Scientist: The target is 5-carboxymethyl-2-hydroxymuconate isomerase from Salinivibrio, and the binder is an antibody Fv with a heavy chain (HC) and a light chain (LC), each numbered sequentially from its first residue.
Target sequence: MPHLVMEYTDALAERVNIDQLVDDLHRAAIATGSFDPEALKSRAVPCGVWRVGAQADRSEFVHVEFRLLAGRSAQQKEAISDALTAPLREHAGHVSSLTVEVRDMDTNSYRKWVGDKQAM
Starting binder, the first parent sequence: VH: EVQLVESGGDLVKPGGSLKLSCAASGFTSDLDQLSWVRQTPDKRLEWVATIMIRGNPPYYPDTVKGRFTISRDNAKNTLYLQMSSLKSEDTAMYYCTRTPVSLRITPPGMNYWGQGTSVTVSS VL: NIMMTQSPSSLAVSAGEKVTMNCKSSQSLVLPENGKNLLAWYQQKPGQSPKLLIYWASNRYSGVPDRFTGSGSGTDFTLTISSVQTEDLAVYYCHQYYDSFGPTFGGGTKLEIK

Predicted structure:
Amino acid sequence: MPHLVMEYTDALAERVNIDQLVDDLHRAAIATGSFDPEALKSRAVPCGVWRVGAQADRSEFVHVEFRLLAGRSAQQKEAISDALTAPLREHAGHVSSLTVEVRDMDTNSYRKWVGDKQAM
Amino acid sequence: EVQLVESGGDLVKPGGSLKLSCAASGFTSDLDQLSWVRQTPDKRLEWVATIMIRGNPPYYPDTVKGRFTISRDNAKNTLYLQMSSLKSEDTAMYYCTRTPVSLRITPPGMNYWGQGTSVTVSS
Amino acid sequence: NIMMTQSPSSLAVSAGEKVTMNCKSSQSLVLPENGKNLLAWYQQKPGQSPKLLIYWASNRYSGVPDRFTGSGSGTDFTLTISSVQTEDLAVYYCHQYYDSFGPTFGGGTKLEIK
Repeated sequence: MPHLVMEYTDALAERVNIDQLVDDLHRAAIATGSFDPEALKSRAVPCGVWRVGAQADRSEFVHVEFRLLAGRSAQQKEAISDALTAPLREHAGHVSSLTVEVRDMDTNSYRKWVGDKQAM
Repeated sequence: EVQLVESGGDLVKPGGSLKLSCAASGFTSDLDQLSWVRQTPDKRLEWVATIMIRGNPPYYPDTVKGRFTISRDNAKNTLYLQMSSLKSEDTAMYYCTRTPVSLRITPPGMNYWGQGTSVTVSS
Repeated sequence: NIMMTQSPSSLAVSAGEKVTMNCKSSQSLVLPENGKNLLAWYQQKPGQSPKLLIYWASNRYSGVPDRFTGSGSGTDFTLTISSVQTEDLAVYYCHQYYDSFGPTFGGGTKLEIK
């Protein structure tokens, strides 16, 4: 099932609404029509300790990893990457490194359990 | 209700250019996909371009890549297909289509089709 | 590209007869997250644009008569018309949208009524 993880240098939150960026990434991914929209889980993870190359200053970065079960074409995965890049540039265009990677999950080893939400 | 109305089809010579339009009305979702699909004289259907309403990069098959450009005017809710370097094999009826995409439901395919606009590429 | 093959290319039947037509894809159309087949059927009557008939391989679109039944899974799909009506004269297309940025159509099956 698809997982979207945005790792970001935590100074980003001083200029960017992280909650809104995650929402925009979530919607942008769904717009590709390449997976079950109800299956997508999206989150942001702040990095409090980071390094960028050999630089002495604290350059910022944002990295989005999108993982989904195997079976989509290279073109579909490229489309997901392109879709995610737009909200990143719109919200965080001041950041020197914005990256996106789409990865296949191993279908044979993946396990999902669905809890009983109907028990209310 | 959703309506899609194509226009701009014409007779053009090989190597020529043409711009098709599709006026869209009746829905406001920013998740949907808009496409052009053509039907050649032998009645075969061929996808030629897709753009997401959110303004992501468009996608094309190799048969038209570099010659056709899909675009959208958000203010007018109008989809365009700019065609250049036209060939006789581009002769077809061109349909505008919309695929609904939502946060909850797997897409049902292209559930909205326009009436089409005819393009003929002939010497 | 996912290749879509339809058969037969044409057929003619009498009104009231049962008709079955087939569509085969070069790879599975099953969406891993929910098991749905991203396969649609379209009906195109003479002089009209295509209309969505069946989606998810077996779900009838709104307003489609229940004589139309879609079935199959994976790579092999069928459209069945249980009792053909004269207004069913059309070309029927299958369509994969598993790859929304590389969708492909079958070559069509032309249905004629004797």

Colleague: Nothing here has been made or tested in a laboratory; the structures and the effects on binding are all computed predictions.

Scientist: I need a binder at least as good as the parent sequence. The first trial pairs LC Gln27Tyr in CDR-L1 with LC Gly102His in CDR-L3. Does it clear that bar?

Colleague: Yes, it is predicted to match the parent sequence, which stays as it is. LC Gln27 only grazes target Gly71, whereas Tyr27 rests against it and hydrogen-bonds to its backbone. LC Gly102 has a marginal contact with target Gln75, and His102 has no lasting one. Elsewhere some hydrogen bonds appear and others vanish, including HC Tyr59's to target Asp82, so the gain at Gly71 is perhaps offset.

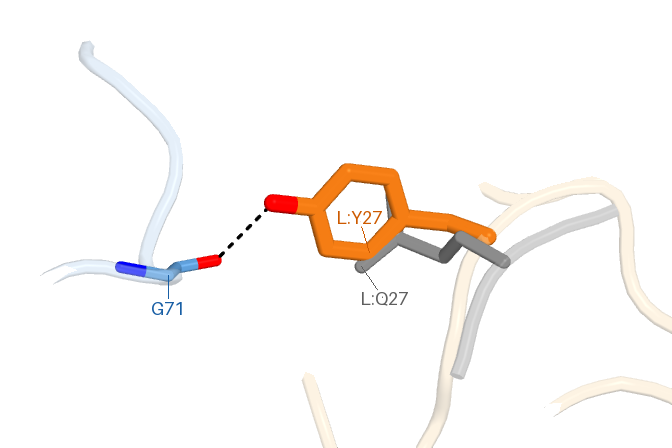
Close-up of LC Gln27Tyr, with the old side chain in gray, the new one in orange and target Gly71 in blue. These views use one predicted model apiece and draw its polar contacts as dashes; only those that persist from model to model count as bonds in the text.

Scientist: Next is HC Pro57Phe, in CDR-H2. Would you expect it to destabilise the complex?

Colleague: No, the complex is predicted to be more stable, by a clear margin, and Phe57 enters the parent sequence. Pro57 touches only target Asp82. Phe57 keeps that contact and adds target Ala83 and Ala86. The likely reason is size: a large aromatic ring covers more of this small-residue, alanine-rich helix surface than proline can.

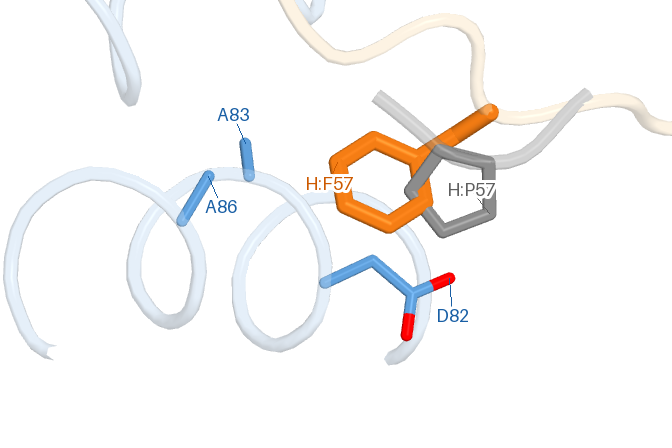
Close-up of HC Pro57Phe, old side chain gray and new one orange, with target Asp82, Ala83 and Ala86 in blue.

Scientist: HC Arg54Ala, also in CDR-H2. Would it likely compromise the binder's hold on the target?

Colleague: Unlikely; the predicted hold stays about the same, and the parent sequence is unchanged. Arg54 forms a salt bridge with target Asp24 and lies against target Arg27, Ala28 and Ala31. Ala54 gives up nearly all of that, keeping a faint contact with Ala31. Arg54 also sits close to the like charge of Arg27, so removing it may bring relief that balances the lost contacts.

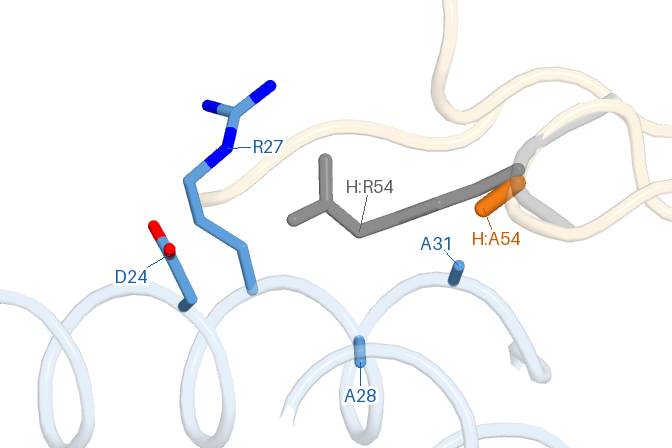
Close-up of HC Arg54Ala, old side chain gray and new one orange, with target Asp24, Arg27, Ala28 and Ala31 in blue.

Scientist: LC Asn34Pro, in CDR-L1. Is this variant at least as good as the parent sequence?

Colleague: No, it falls far short in the predictions, and the parent sequence stands. Pro34 still touches target Asp36, as Asn34 does. Neighbouring LC Glu33 even gains a salt bridge with target Lys112. Yet across the interface, HC Asp30 loses its salt bridge with target Arg27, and HC Arg54 loses its contacts with Ala28 and Ala31. Proline's rigidity may disturb the loop, though the contacts alone don't settle why the drop is so large.

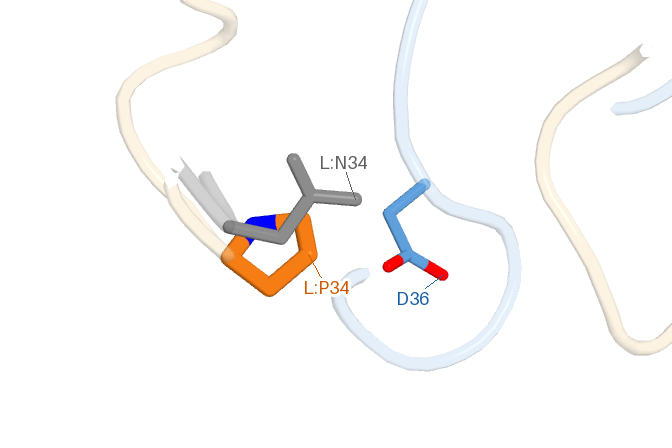
Close-up of LC Asn34Pro, old side chain gray and new one orange, with target Asp36 in blue.

Scientist: LC Ser100Thr, in CDR-L3. Does it destabilise the complex?

Colleague: No, predicted stability stays about the same, and the parent sequence keeps Ser100. Both side chains hydrogen-bond to the backbone of target Thr32. Thr100 adds a hydrogen bond to target Ser34 and contact with Gly33, but these extras bring no predicted advantage. Threonine probably substitutes well because it keeps serine's hydroxyl.

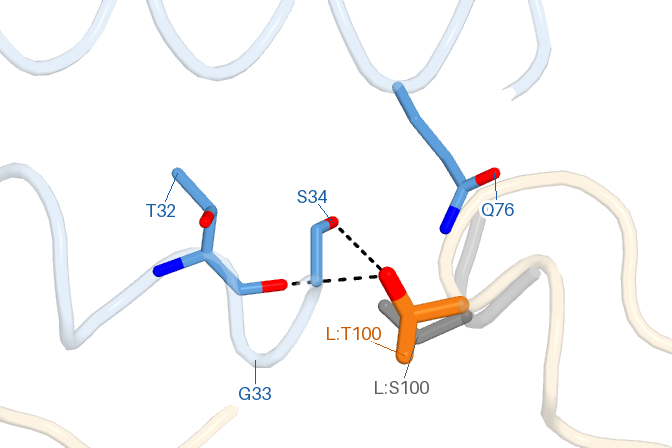
Close-up of LC Ser100Thr, old side chain gray and new one orange, with target Thr32, Gly33, Ser34 and Gln76 in blue.

Scientist: LC Tyr98Phe, in CDR-L3. Is the hold on the target likely to suffer?

Colleague: Probably not; the modelled hold is about the same, so the parent sequence is retained. Tyr98 lies against target Gly71 and Arg72, and its side chain hydrogen-bonds to the Gly71 backbone. Phe98 lacks the hydroxyl and loses that bond, but keeps both contacts and the hydrogen bond from its own backbone to target Gln76. The aromatic ring seems to matter more here than the hydroxyl.

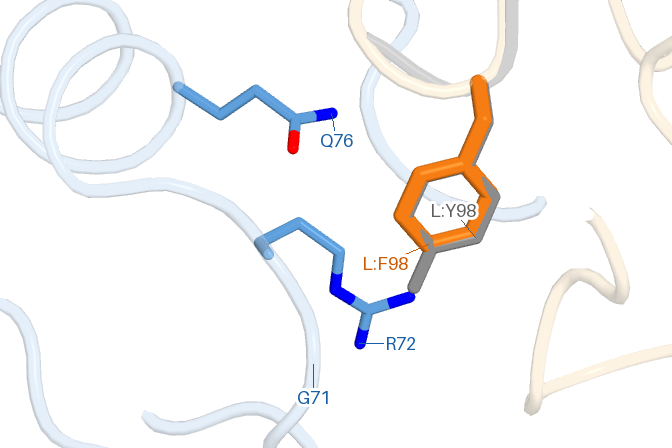
Close-up of LC Tyr98Phe, old side chain gray and new one orange, with target Gly71, Arg72 and Gln76 in blue.

Scientist: HC Ile105Phe, in CDR-H3. Does it at least equal the parent sequence?

Colleague: Yes, it is predicted to equal it, without surpassing it, and the parent sequence carries on. Ile105 has only a slight contact with target Pro37, and so does Phe105. The added bulk apparently finds nothing more to cover.

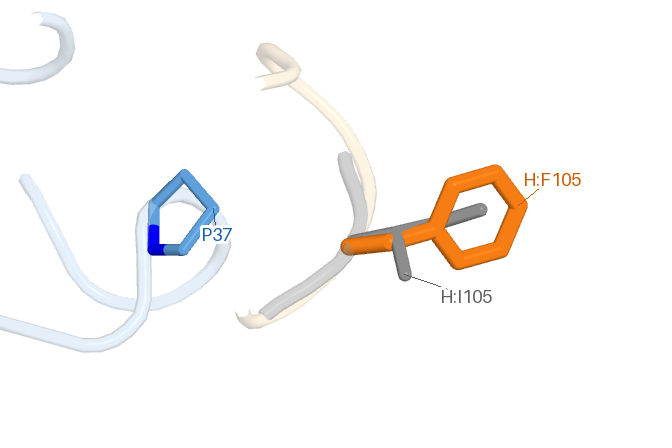
Close-up of HC Ile105Phe, old side chain gray and new one orange, with target Pro37 in blue.

Scientist: HC Arg54Leu in CDR-H2 plus HC Pro108Leu in CDR-H3. Would you expect the pair to destabilise the complex?

Colleague: No, it is predicted to be clearly stabilised, and both substitutions join the parent sequence. Arg54 has its salt bridge with target Asp24 but crowds the like-charged Arg27. Leu54 drops both and keeps its contacts with target Ala28 and Ala31. An uncharged, greasy side chain plausibly suits those alanines. Residue 108 has no lasting target contact before or after, but the trial doesn't separate the two changes, so Leu54 can't take sole credit.

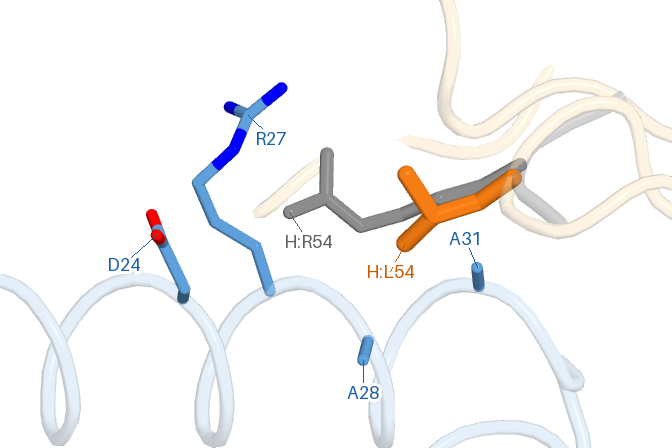
Close-up of HC Arg54Leu, old side chain gray and new one orange, with target Asp24, Arg27, Ala28 and Ala31 in blue.

Scientist: HC Tyr59Leu in CDR-H2 plus LC Phe101Asn in CDR-L3. Would this weaken the hold?

Colleague: Yes, the hold is predicted to be weaker, and the parent sequence stays. HC Tyr59 touches target Ala79 and hydrogen-bonds to Asp82; Leu59 has no lasting contact. LC Phe101 reaches target Thr32, Gln75, Gln76 and Ala79, while Asn101 keeps only the two glutamines, with a side-chain hydrogen bond to the Gln75 backbone. Losing two aromatic rings around Ala79 may explain the decline, but the shares can't be divided.

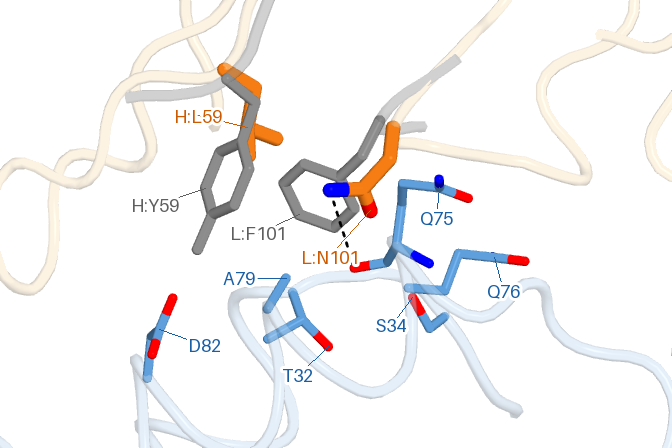
Close-up of HC Tyr59Leu and LC Phe101Asn, old side chains gray and new ones orange, with target Thr32, Ser34, Gln75, Gln76, Ala79 and Asp82 in blue.

Scientist: LC Asp99Leu, in CDR-L3. Does it meet the standard of the parent sequence?

Colleague: No, it is predicted to bind less well, and the parent sequence keeps Asp99. Asp99 hydrogen-bonds to target Ser73 and rests against Gln76. Leu99 retains the Gln76 contact but can't form the hydrogen bond. That lost polar partner is the likeliest cause.

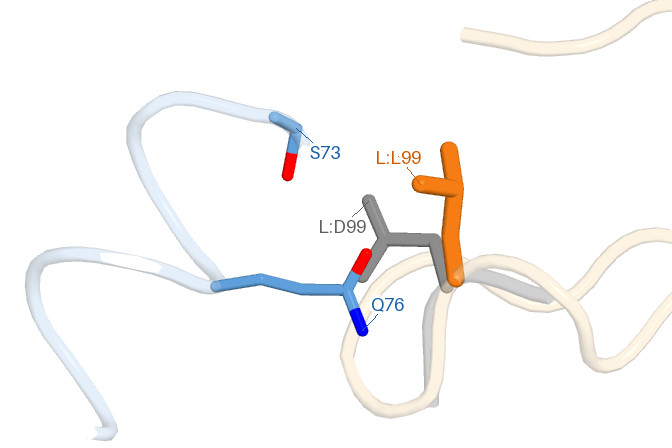
Close-up of LC Asp99Leu, old side chain gray and new one orange, with target Ser73 and Gln76 in blue.

Scientist: HC Arg104Trp, in CDR-H3. Is the complex destabilised?

Colleague: Stability is predicted to stay about the same, and so does the parent sequence. Arg104 and Trp104 alike make only slight contact with target Pro37 and Glu38. With so little contact on either side of the change, a neutral result is unsurprising.

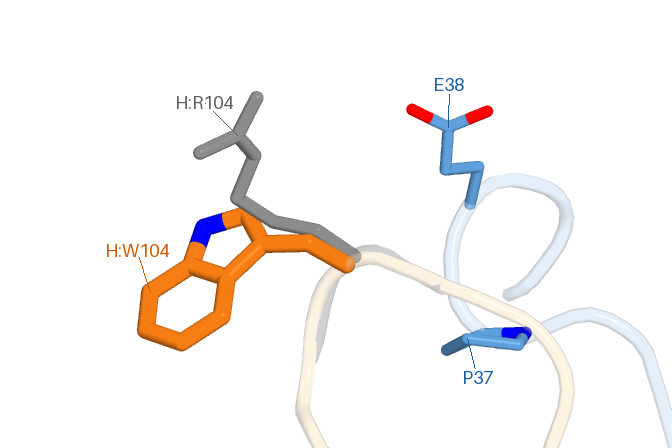
Close-up of HC Arg104Trp, old side chain gray and new one orange, with target Pro37 and Glu38 in blue.

Scientist: HC Gln33Pro in CDR-H1 plus LC Leu31Ile in CDR-L1. Would the binder's grip be compromised?

Colleague: Yes, badly, according to the predictions, so the parent sequence is kept. HC Gln33 hydrogen-bonds through its side chain to the backbones of target Ala31 and Thr32, and LC Leu31 sits against Phe35 and Asp36. The variant's modelled placement is too uncertain to read new contacts. Proline can't replace glutamine's side-chain hydrogen bonds, which may contribute, but the trial doesn't isolate either change.

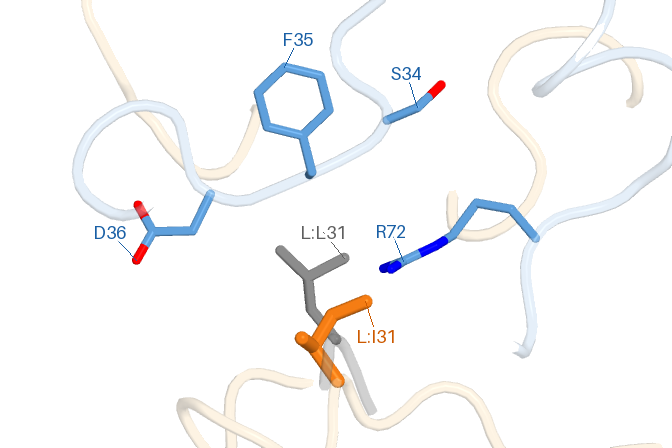
Close-up of LC Leu31Ile, with the variant laid onto the earlier design's pose, old side chain gray, new one orange, and target Ser34, Phe35, Asp36 and Arg72 in blue.

Scientist: HC Leu31Ile in CDR-H1 plus LC Leu31Val in CDR-L1. Is that as good as the parent sequence?

Colleague: No, it is predicted to be worse, and the parent sequence remains. HC Ile31 keeps Leu31's contacts with target Arg27 and Ala31. LC Val31 loses Phe35 and keeps only a weak touch on Asp36. The smaller valine probably fills less space beside Phe35, though the pairing leaves the blame unproven.

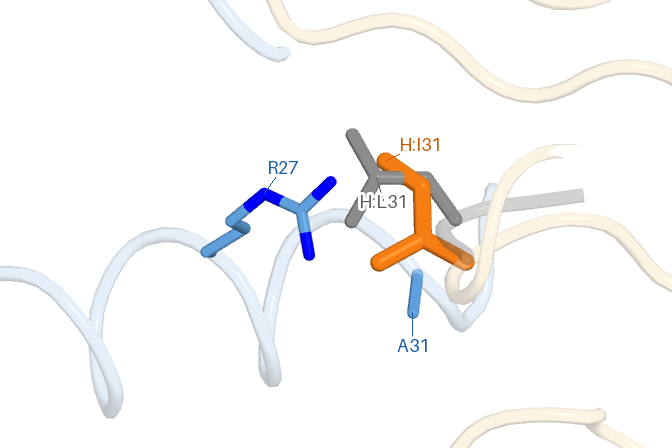
Close-up of HC Leu31Ile, old side chain gray and new one orange, with target Arg27 and Ala31 in blue.

Scientist: LC Ser100Gln plus LC Phe101Ser, neighbours in CDR-L3. Do they destabilise the complex?

Colleague: Yes, a large loss of stability is predicted, and the parent sequence is unaltered. Gln100 swaps Ser100's hydrogen bond to the Thr32 backbone for one to target Gln76. Ser101 keeps only Gln75 of Phe101's four contacts and loses the backbone hydrogen bond there. Serine is too small to replace the phenylalanine ring, a probable factor, but the two effects remain entangled.

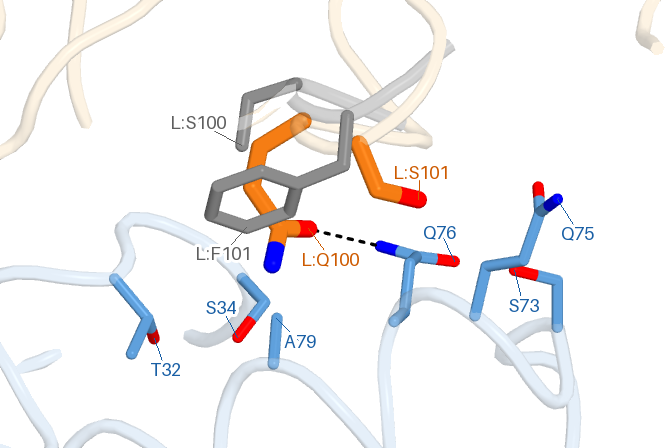
Close-up of LC Ser100Gln and LC Phe101Ser, old side chains gray and new ones orange, with target Thr32, Ser34, Ser73, Gln75, Gln76 and Ala79 in blue.

Scientist: HC Met52Trp in CDR-H2 plus LC Glu33Trp in CDR-L1. Does the hold suffer?

Colleague: Yes, severely, by prediction; the parent sequence stays. HC Trp52 keeps Met52's contact with target Thr32 and adds Ala31. LC Glu33 has a salt bridge with target Arg72, a hydrogen bond to the Asp36 backbone and contacts reaching Met1, Pro2 and Ala39. Trp33 loses all of these, and the whole binder shifts. Losing the negative charge opposite Arg72 is a plausible cause, but not an isolated one.

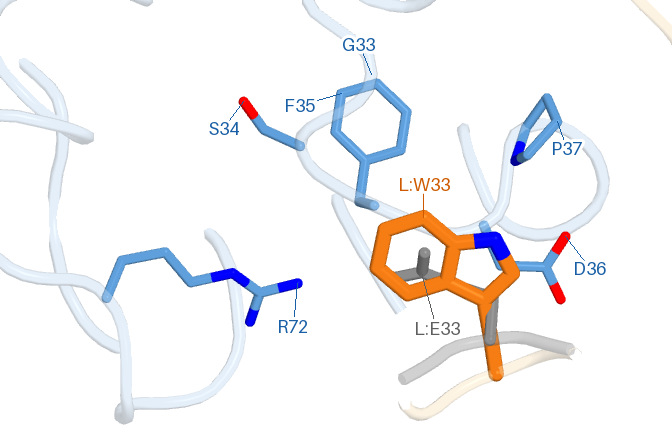
Close-up of LC Glu33Trp, with the old binder laid onto the new pose, old side chain gray, new one orange, and target Gly33, Ser34, Phe35, Asp36, Pro37 and Arg72 in blue.

Scientist: LC Tyr98Phe again, now with HC Phe57, Leu54 and Leu108 in the parent sequence. Does it clear the bar?

Colleague: Yes, it again draws level in the predictions, and the parent sequence keeps Tyr98. Phe98 loses the side-chain hydrogen bond to the Gly71 backbone, but holds its place against Gly71, gains contact with Arg72 and keeps its backbone hydrogen bond to Gln76. The retained ring probably compensates here too.

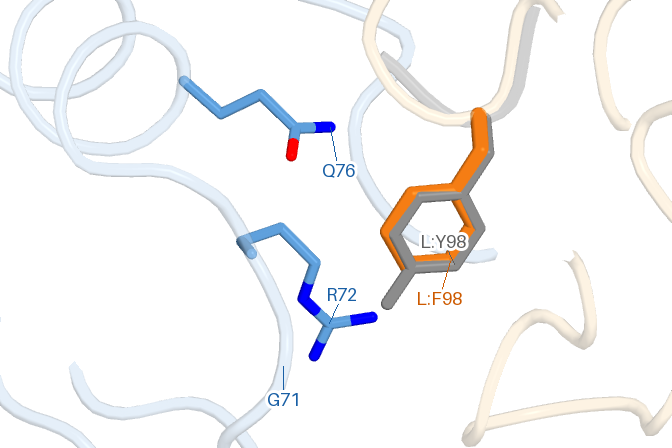
Close-up of LC Tyr98Phe in the later parent sequence, old side chain gray and new one orange, with target Gly71, Arg72 and Gln76 in blue.

Scientist: HC Met52Leu plus HC Tyr59Gln, both in CDR-H2. Would you expect a less stable complex?

Colleague: Yes, it is predicted to be less stable, and the parent sequence holds. Leu52 touches target Thr32, as Met52 does, and adds Ala31. Gln59 loses Tyr59's hydrogen bond to Asp82 and nearly all contact with Ala79. HC Phe57 also loses Ala83 and Ala86. Glutamine lacks the aromatic ring, which may be why it fits poorly, but the trial tests both changes together.

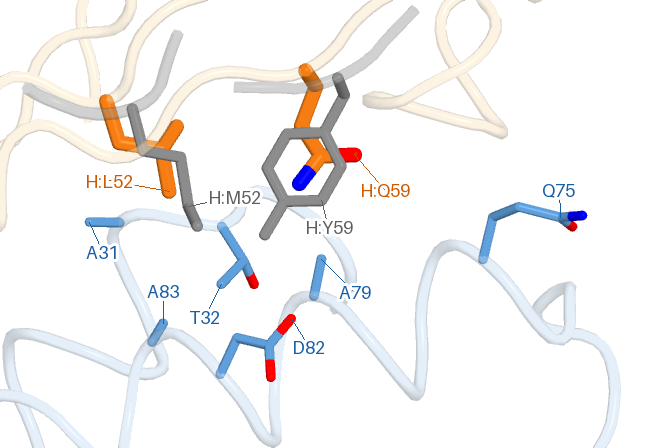
Close-up of HC Met52Leu and HC Tyr59Gln, old side chains gray and new ones orange, with target Ala31, Thr32, Gln75, Ala79, Asp82 and Ala83 in blue.

Scientist: Which sequence comes out best overall?

Colleague: The parent sequence as it now stands: the start plus HC Pro57Phe, HC Arg54Leu and HC Pro108Leu. It is predicted to bind far better than the start.
Best design: VH: EVQLVESGGDLVKPGGSLKLSCAASGFTSDLDQLSWVRQTPDKRLEWVATIMILGNFPYYPDTVKGRFTISRDNAKNTLYLQMSSLKSEDTAMYYCTRTPVSLRITPLGMNYWGQGTSVTVSS VL: NIMMTQSPSSLAVSAGEKVTMNCKSSQSLVLPENGKNLLAWYQQKPGQSPKLLIYWASNRYSGVPDRFTGSGSGTDFTLTISSVQTEDLAVYYCHQYYDSFGPTFGGGTKLEIK

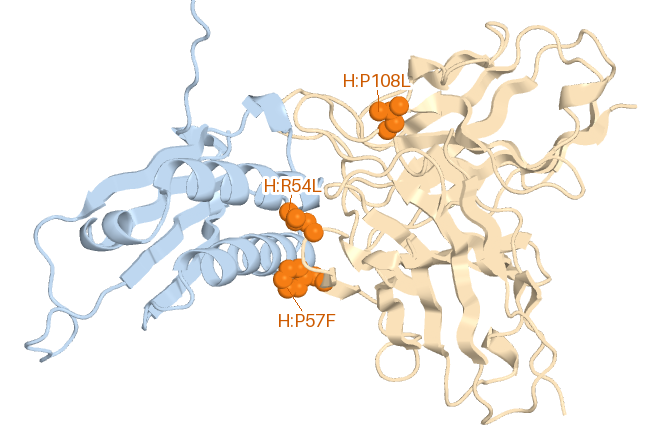
The whole final complex, target pale blue and binder pale orange, with the side chains that differ from the start as orange spheres.

Scientist: So what does this target want from a binder?

Colleague: On the heavy chain, the predictions favor a large aromatic at 57 against Asp82, Ala83 and Ala86. At 54 they favor leucine beside Ala28 and Ala31, with the caveat that it arrives together with Leu108; alanine there merely equals arginine. Tyr59 looks worth keeping for Ala79 and Asp82, and Gln33 for the backbones of Ala31 and Thr32, though both are tested only in pairs.

On the light chain, the clearest single-change lessons are to keep Asp99 for its hydrogen bond to Ser73 and to avoid proline at 34. Position 98 wants an aromatic ring, tyrosine or phenylalanine, and position 100 accepts a small hydroxyl side chain, serine or threonine. Paired trials also favor keeping acidic Glu33 opposite Arg72, Leu31 beside Phe35, and Phe101 across Thr32, Gln75, Gln76 and Ala79.

HC 104 and 105 touch the target only lightly, and the bulkier side chains tried there gain nothing. What the predictions warn against is trading the aromatics at HC 59 or LC 101 for smaller or non-aromatic side chains, and giving up the acids at LC 33 and 99.